# A nanobody against an ABM domain-containing protein from Catenulispora

An aspartate projected from a helix of the target, an ABM domain-containing protein from Catenulispora, placing a negative charge beside a run of small alanine side chains. A nanobody was modelled against this surface and mutated step by step. All structures and changes in binding described here were computed, and none was measured.

Target sequence: MSILSHARFTASEGQTESFERIIAELAARAIAEPGTLMYRFFRGTPGTYAVIEQYADAEAAQAHQAANADLLAQIDGCTKEVSITLHGPVGPEIREWAQQAPNVTLFEEPI

Starting nanobody: EVQLVESGGGVVQPGGSLRLSCVASRIIVSKYAWAWYRQTPGNQRDWLATIMIDGSTKYADSVKGRFTVSRDNAKNTVYLQMNSLRPEDTALYYCRDVQWGYWGQGTLVTVSS

Here is the predicted structure of the unmutated complex.
Amino acid sequence: MSILSHARFTASEGQTESFERIIAELAARAIAEPGTLMYRFFRGTPGTYAVIEQYADAEAAQAHQAANADLLAQIDGCTKEVSITLHGPVGPEIREWAQQAPNVTLFEEPI
Amino acid sequence: EVQLVESGGGVVQPGGSLRLSCVASRIIVSKYAWAWYRQTPGNQRDWLATIMIDGSTKYADSVKGRFTVSRDNAKNTVYLQMNSLRPEDTALYYCRDVQWGYWGQGTLVTVSS
Repeated sequence: MSILSHARFTASEGQTESFERIIAELAARAIAEPGTLMYRFFRGTPGTYAVIEQYADAEAAQAHQAANADLLAQIDGCTKEVSITLHGPVGPEIREWAQQAPNVTLFEEPI
Repeated sequence: EVQLVESGGGVVQPGGSLRLSCVASRIIVSKYAWAWYRQTPGNQRDWLATIMIDGSTKYADSVKGRFTVSRDNAKNTVYLQMNSLRPEDTALYYCRDVQWGYWGQGTLVTVSS
């Protein structure tokens, strides 16, 4: 069963050009990953962004993070705020992390 | 709880060198990518360098050629070697795992003559 993620970002002041450059490269890499089923960024009000992600399973989600750690670290450096909503069977490692992260909301059980 | 403790900061003259350490507890350094950041008062944290799981590295243009990120998996420690230090390198320096995003308290580096 797949994992669905929705993340929302506010870029740091003066950092929107850098943020958009990095996410363009990230999206290009992500569509080539076998376990990444959807990876799409959207622009909101100025300086705000969302990404919709779908992974085959929890291993694929963690593999995406590992493969793109360079770009994800750079995004962190130009992000003021981020919130994440996760859906599906994320497994024990992601569950433990989400329980300790106030900006992360987790919905594991499908209806 | 995961803990990250940065150390090795201090006062150094321009052109000098420092080696920063980040000792991790309850998180295995070899399993994840790690990044260094720095922050001056009133500003955002700036990304400096990343070491990937496979050991490959990436650097911000401002530090490329002067800073080197590395790790010692047996000591569960990440390092930042800083050479040819400049006054603009004065900042509070942080390490962070890229997967889960834990932060330490930082270590202060002051570069002044």

Residues are numbered sequentially along each chain, without an antibody numbering scheme. At the outset, the binder's Arg96 and Lys58 formed salt bridges with target Asp76 and Asp70, respectively. Binder Trp47, Met52 and Val98 covered the helix around Ala69 and Ala73, while framework Tyr37 and Gln44 supplied hydrogen bonds. Each step was made from, and compared with, the parent sequence, meaning the best design up to that point.

## Step 1: Y102N

Binder Tyr102, in CDR3, grazed target Trp97 and Gln100. With asparagine in its place, predicted affinity fell sharply. No reliable pose emerged, and such faint original contacts did not explain so large a loss.

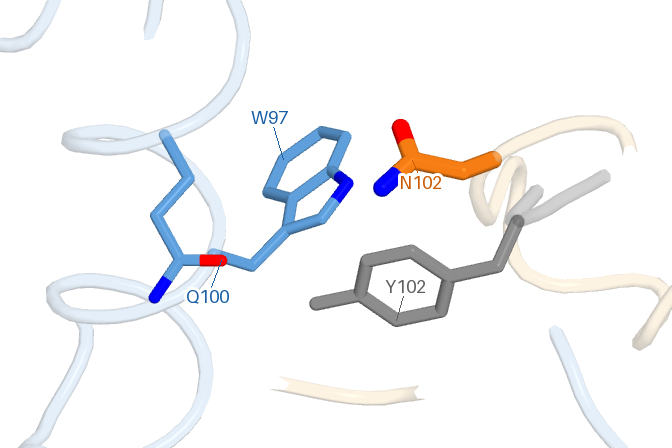
Y102N laid onto the parent pose near target Trp97 and Gln100, with the old side chain gray, the new one orange and target residues blue. Here and below, any dashes link polar atoms that lie close in one sampled model; the text follows the consensus of the predictions, so the two can differ.

## Step 2: V98I+Q99G

In CDR3, Val98 rested on target Ala69, while Gln99 lay against target Gln65 and made a backbone hydrogen bond to it. The double mutation left predicted affinity essentially unchanged and was not kept.

The longer Ile98 reached target Ala69, Leu72 and Ala73, and binder Tyr32 gained a hydrogen bond to Glu93, but Gly99 only brushed Gln65. The gains and losses may have cancelled.

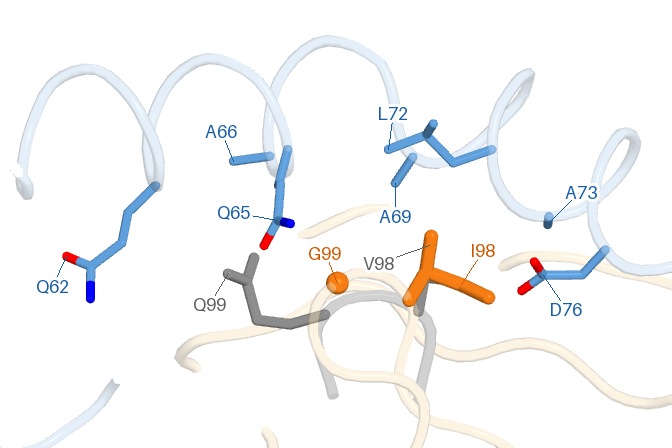
V98I+Q99G with target residues including Gln65, Ala69, Leu72 and Ala73.

## Step 3: T50Q+M52L+V98Y

Thr50 of CDR2 skimmed target Ala69, Asp70 and Ala73. Binder Met52 lay against Ala69 and Asp70, and Val98 against Ala69. Replacing all three was predicted to weaken binding greatly. The complex could not be modelled with confidence, possibly because glutamine and tyrosine added bulk where the helix already lay close.

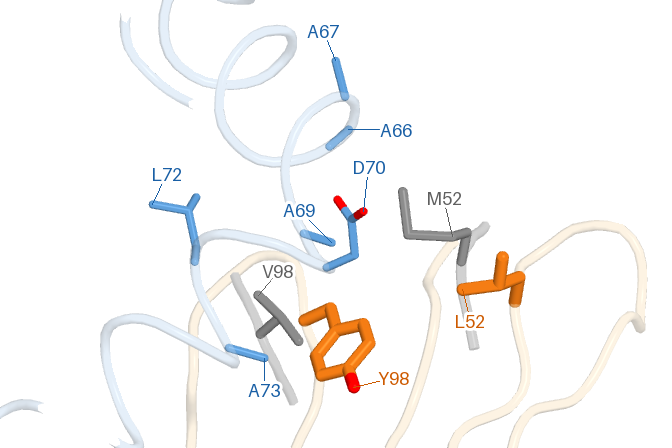
V98Y and M52L beside target Ala69, Asp70, Leu72 and Ala73.

## Step 4: Y102D

Aspartate replaced binder Tyr102 at its glancing contact with target Trp97 and Gln100. Predicted affinity fell steeply, and no dependable pose was found. Together with step 1, this suggested that the ring helped to support the starting form of CDR3, although the contacts could not establish that.

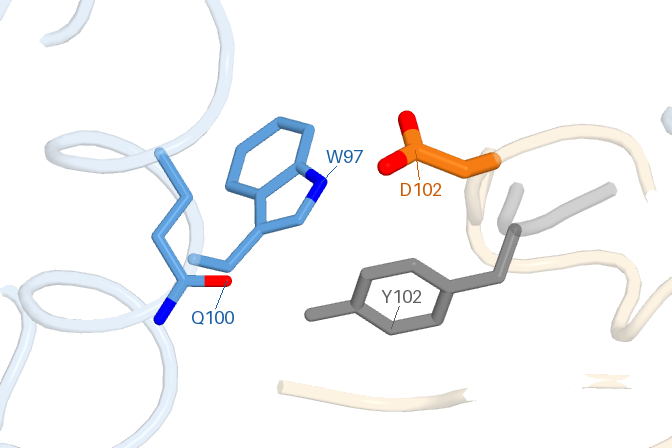
Y102D superimposed on the parent pose, with target Trp97 and Gln100.

## Step 5: S56T

Ser56 of CDR2 had no persistent contact with the target. Predicted affinity held roughly steady with threonine, and the parent sequence stayed as it was. Thr56 found no partner either, so its extra methyl group probably mattered little.

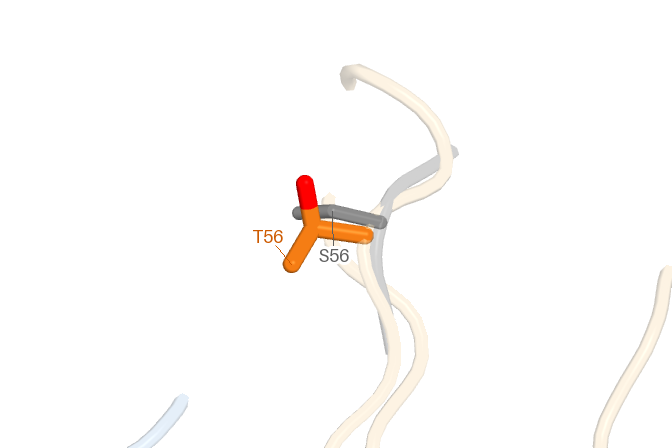
S56T, with no target residue near enough to be drawn.

## Step 6: T50S+M52P+I53V

Of these CDR2 residues, Met52 sat against target Ala69 and Asp70, Thr50 grazed the same patch, and Ile53 brushed Ala66. A large fall in predicted affinity followed their replacement, leaving no trustworthy pose. Proline may have distorted the loop while removing methionine's packing, but its effect was not isolated.

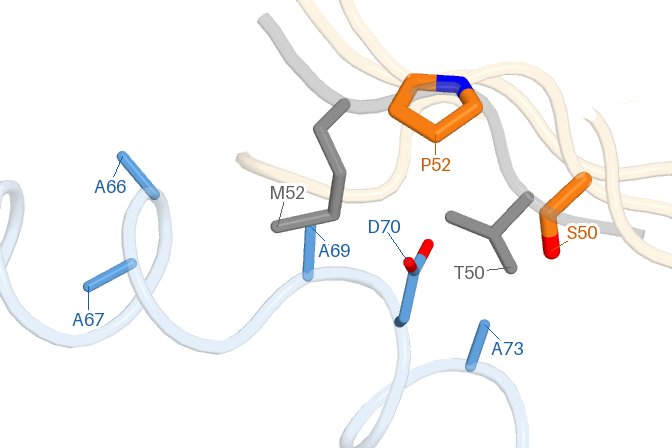
M52P and T50S near target Ala66, Ala69, Asp70 and Ala73.

## Step 7: V98Y

Binder Val98, which rested on target Ala69, was changed to tyrosine alone. This was predicted to weaken binding severely, and the nanobody could not be placed reliably. Since isoleucine had been accommodated in step 2, the likely limit was size: there seemed to be room for one more carbon, but not for an aromatic ring.

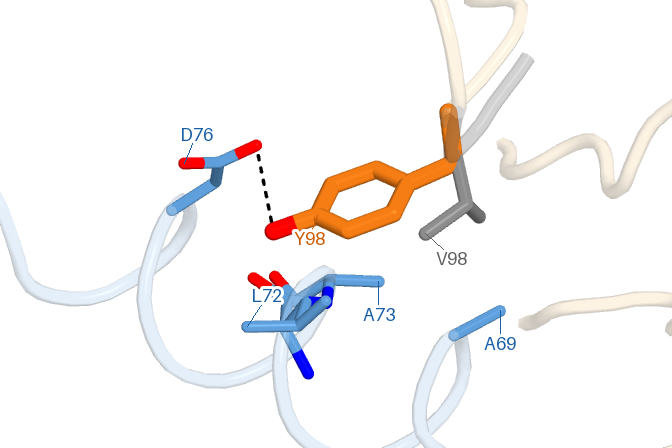
V98Y facing target Ala69, Leu72, Ala73 and Asp76.

## Step 8: T50S+V98T+W100F

Trp100 of CDR3 lay against target Glu93, Ile94 and Trp97, with a backbone hydrogen bond to the last. Binder Val98 met target Ala69, and Thr50 lightly touched that helix. Predicted affinity fell far below that of the parent sequence, with no credible pose. A smaller ring at 100 or a hydroxyl in the nonpolar contact at 98 could have contributed.

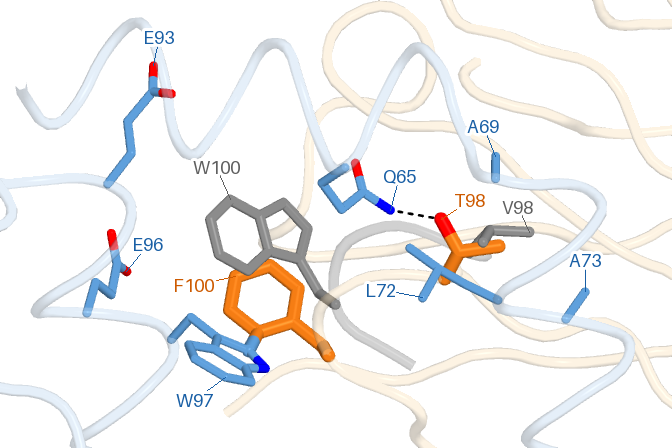
W100F and V98T with target Ala69, Leu72, Glu93 and Trp97.

## Step 9: I53W+K58H+Q99Y

Binder Lys58 paired with target Asp70, though it also lay near the like-charged Arg29. Binder Ile53 grazed target Ala66, and Gln99 engaged Gln65. The three mutations were predicted to weaken binding markedly, and the pose became uncertain. Histidine, shorter and mostly neutral, would be a poor salt-bridge partner, and the other two rings may have crowded the helix.

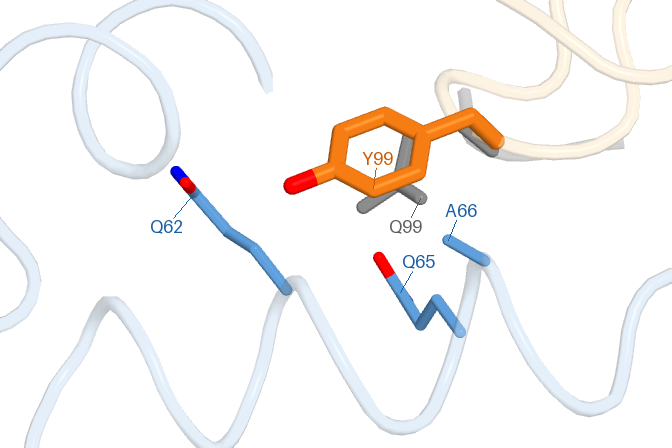
Q99Y beside target Gln62, Gln65 and Ala66.

## Step 10: R96K

Arg96 of CDR3 formed the salt bridge with target Asp76. On its exchange for lysine, predicted affinity rose, and this variant became the parent sequence.

Lys96 preserved the bridge, while binder Tyr37 lost its packing against Asp76. The contacts alone did not explain the gain, though lysine's compact charged group may have fitted this form of the loop more easily.

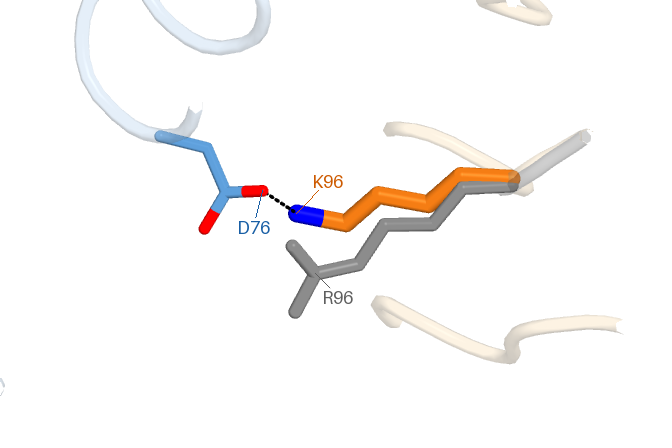
R96K opposite target Asp76.

## Step 11: A35P+K96A

Ala35 of CDR1 scarcely touched target Ala73, whereas binder Lys96 held the ion pair with Asp76. Mutating both made predicted affinity fall heavily, and no reliable complex was obtained. Alanine could not balance the aspartate's charge, and proline may have disturbed the binder's backbone. Either could have caused the loss.

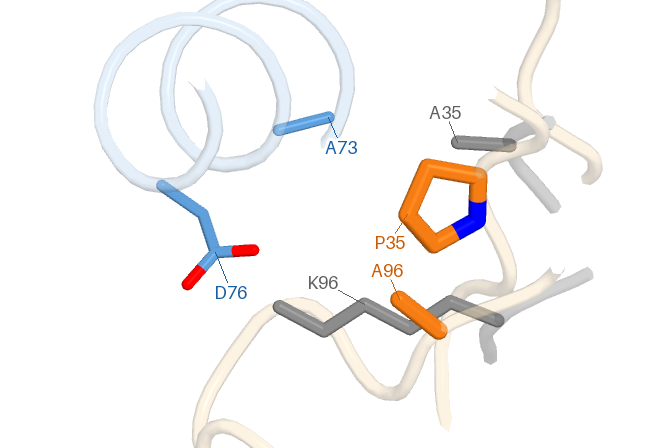
A35P+K96A with target Ala73 and Asp76.

## Step 12: T50S+K58R

In this parent sequence, binder Lys58 only brushed target Asp70, and Thr50 skimmed Ala69, Asp70 and Ala73. The pair of mutations was predicted to weaken binding greatly and gave no dependable pose. The light contacts offered no clear reason. T50S had also appeared in the large losses of steps 6 and 8, but was never tested alone.

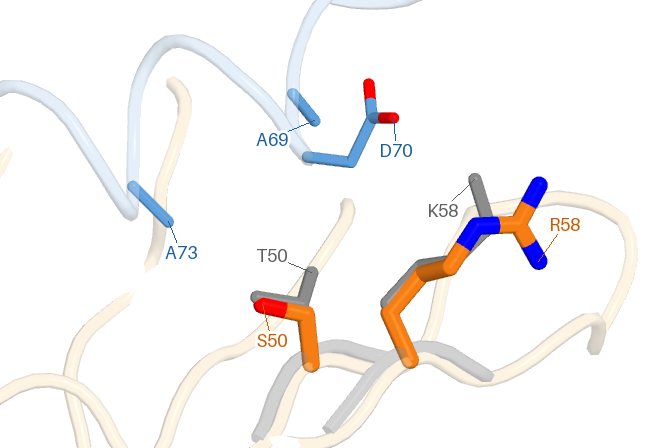
T50S+K58R laid onto the parent pose, near target Ala69, Asp70 and Ala73.

## Step 13: A33L+T50I+Y102W

All three binder residues made marginal contacts: Ala33 of CDR1 with target Ala69, Thr50 with the same helix, and Tyr102 with target Gln100. Predicted affinity fell sharply, and the binding geometry was unresolved. Every replacement was larger, so crowding against the helix, particularly from positions 33 and 50, was a plausible cause.

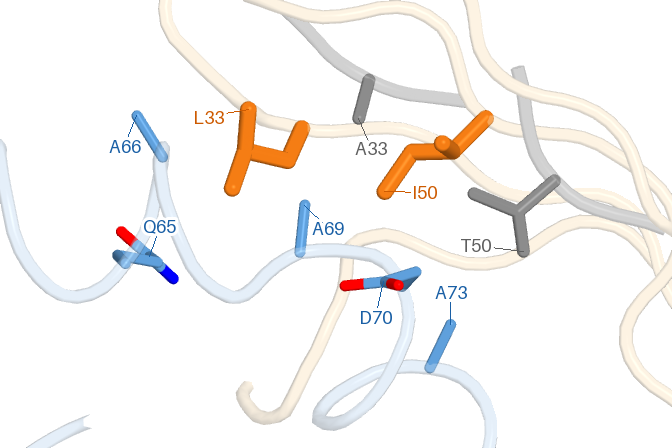
T50I and A33L beside target Ala66, Ala69, Asp70 and Ala73.

## Step 14: I53F+Q99F+W100N

Binder Trp100 spanned target Gln62, Glu93, Ile94 and Trp97. Binder Ile53 grazed Ala66, and Gln99 now only skimmed Gln62, Gln65 and Ala66. The combination was predicted to weaken binding drastically, with no convincing pose. Asparagine probably could not replace the broad nonpolar face of tryptophan, although the phenylalanines may have shared responsibility.

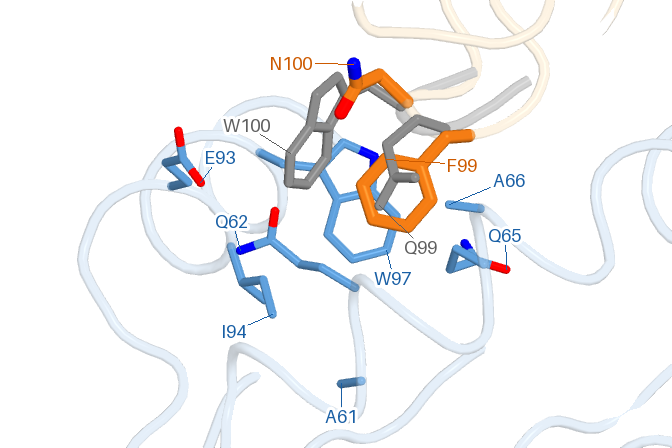
Q99F and W100N overlaid on the parent pose, with target Gln62, Gln65, Glu93, Ile94 and Trp97.

## Step 15: S56T+Q99R

Binder Ser56 lacked a steady partner, and Gln99 lay loosely by target Gln62, Gln65 and Ala66. These mutations were predicted to strengthen binding, and both joined Lys96 in the parent sequence.

The pose shifted. Binder Arg99 and Tyr32 settled against target Trp97, Lys31 formed a salt bridge with target Glu93, and Gln44 hydrogen-bonded to the backbone of target Glu13. Binder Trp100 gave up its packing against Glu93 and Ile94 and its hydrogen bond to Trp97. Thr56 still had no steady contact and had been neutral alone, so Arg99 was the probable cause, perhaps because its long chain and flat guanidinium group suited an indole surface.

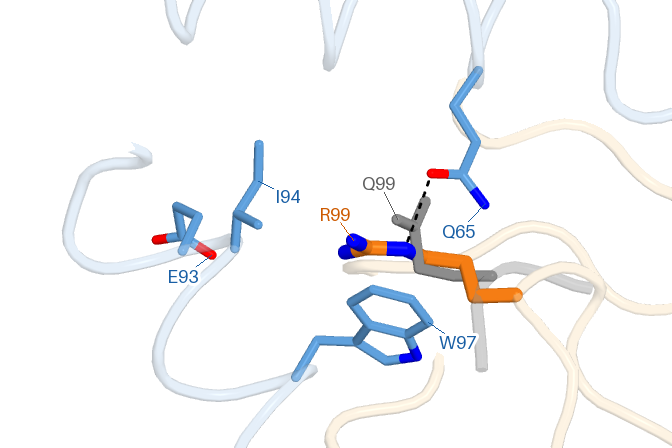
Q99R with the old binder laid onto the new pose, near target Gln65, Glu93, Ile94 and Trp97.

## Step 16: K96R

Binder Lys96, paired with target Asp76, was returned to arginine. Predicted affinity fell, so lysine stayed. The salt bridge survived, but binder Tyr32 lost its packing against target Trp97. As in step 10, the bulkier cation seemed to fit the surrounding loop less well.

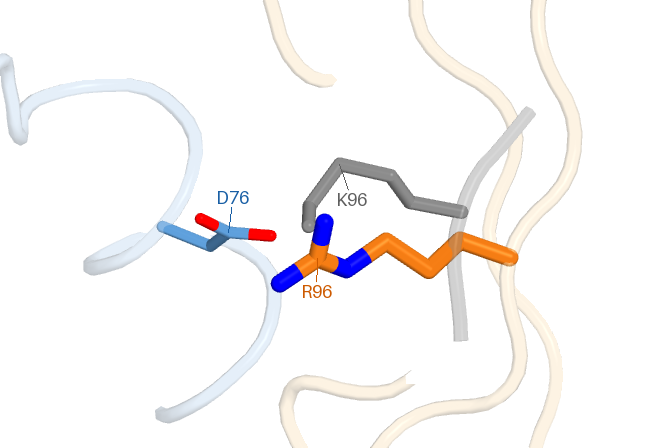
K96R opposite target Asp76.

## Step 17: K96R+R99P+Y102N

In CDR3, Lys96 paired with target Asp76, Arg99 lay on target Trp97, and Tyr102 rested against target Pro102. With all three replaced, predicted affinity rose, and the variant became the parent sequence.

Arg96 both packed against Asp76 and kept the salt bridge. Pro99 nestled among target Gln65, Leu72 and Trp97, with a backbone hydrogen bond to Trp97, while Asn102 merely brushed target Gln100. Binder Trp100 gained contact with target Ile75, Tyr32 hydrogen-bonded to Gln100, and Gln44 switched from target Glu13 to Ser12.

K96R and Y102N had each been unfavorable alone in earlier backgrounds. Proline, which restricts the backbone, may have reshaped CDR3 so that arginine fitted and the tyrosine was no longer needed, but no variant isolated its contribution.

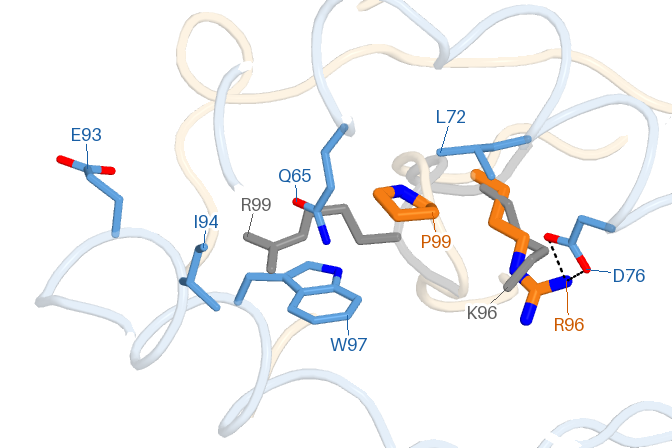
R99P and K96R among target Gln65, Leu72, Asp76 and Trp97.

## The resulting design: S56T+Q99P+Y102N

The step 17 variant was the best overall, with predicted affinity far above that of the starting nanobody and a confidently modelled interface. Position 96 had returned to its original arginine, leaving three net mutations.

Final nanobody: EVQLVESGGGVVQPGGSLRLSCVASRIIVSKYAWAWYRQTPGNQRDWLATIMIDGTTKYADSVKGRFTVSRDNAKNTVYLQMNSLRPEDTALYYCRDVPWGNWGQGTLVTVSS

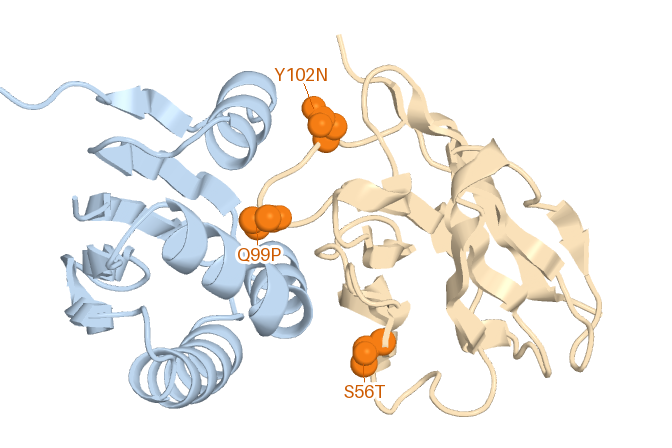
The final complex, with the target pale blue, the binder pale orange and side chains that differ from the start as orange spheres.

## What the target asked of a binder

The predictions favored a positive charge at binder position 96, opposite target Asp76. Lysine was preferred in both direct comparisons, although arginine served in the final loop. Along the target helix from Ala69 to Gln74, they favored a close, largely nonpolar cover of Trp47, Thr50, Met52 and a modest aliphatic residue at 98, with Lys58 pairing with Asp70. Framework Tyr37 and Gln44 added hydrogen bonds to the target's Ala73 backbone and Ser12.

Two of the gains accompanied packing against target Trp97 from position 99, first by arginine and then by proline. Binder Tyr32 shared that surface, and Lys31 ended paired with target Glu96. Every favored design kept tryptophan at 100, which finally lay in a mostly hydrophobic patch of target Phe9, Ile75, Asp76, Thr79, Val82 and Ile84.

The predictions disfavored tyrosine at 98, as well as combinations that altered Thr50, Met52 or Lys58, removed the charge at 96, or shrank Trp100. A small polar residue at 102 was tolerated only alongside other changes in CDR3, so the loop's residues were best judged together.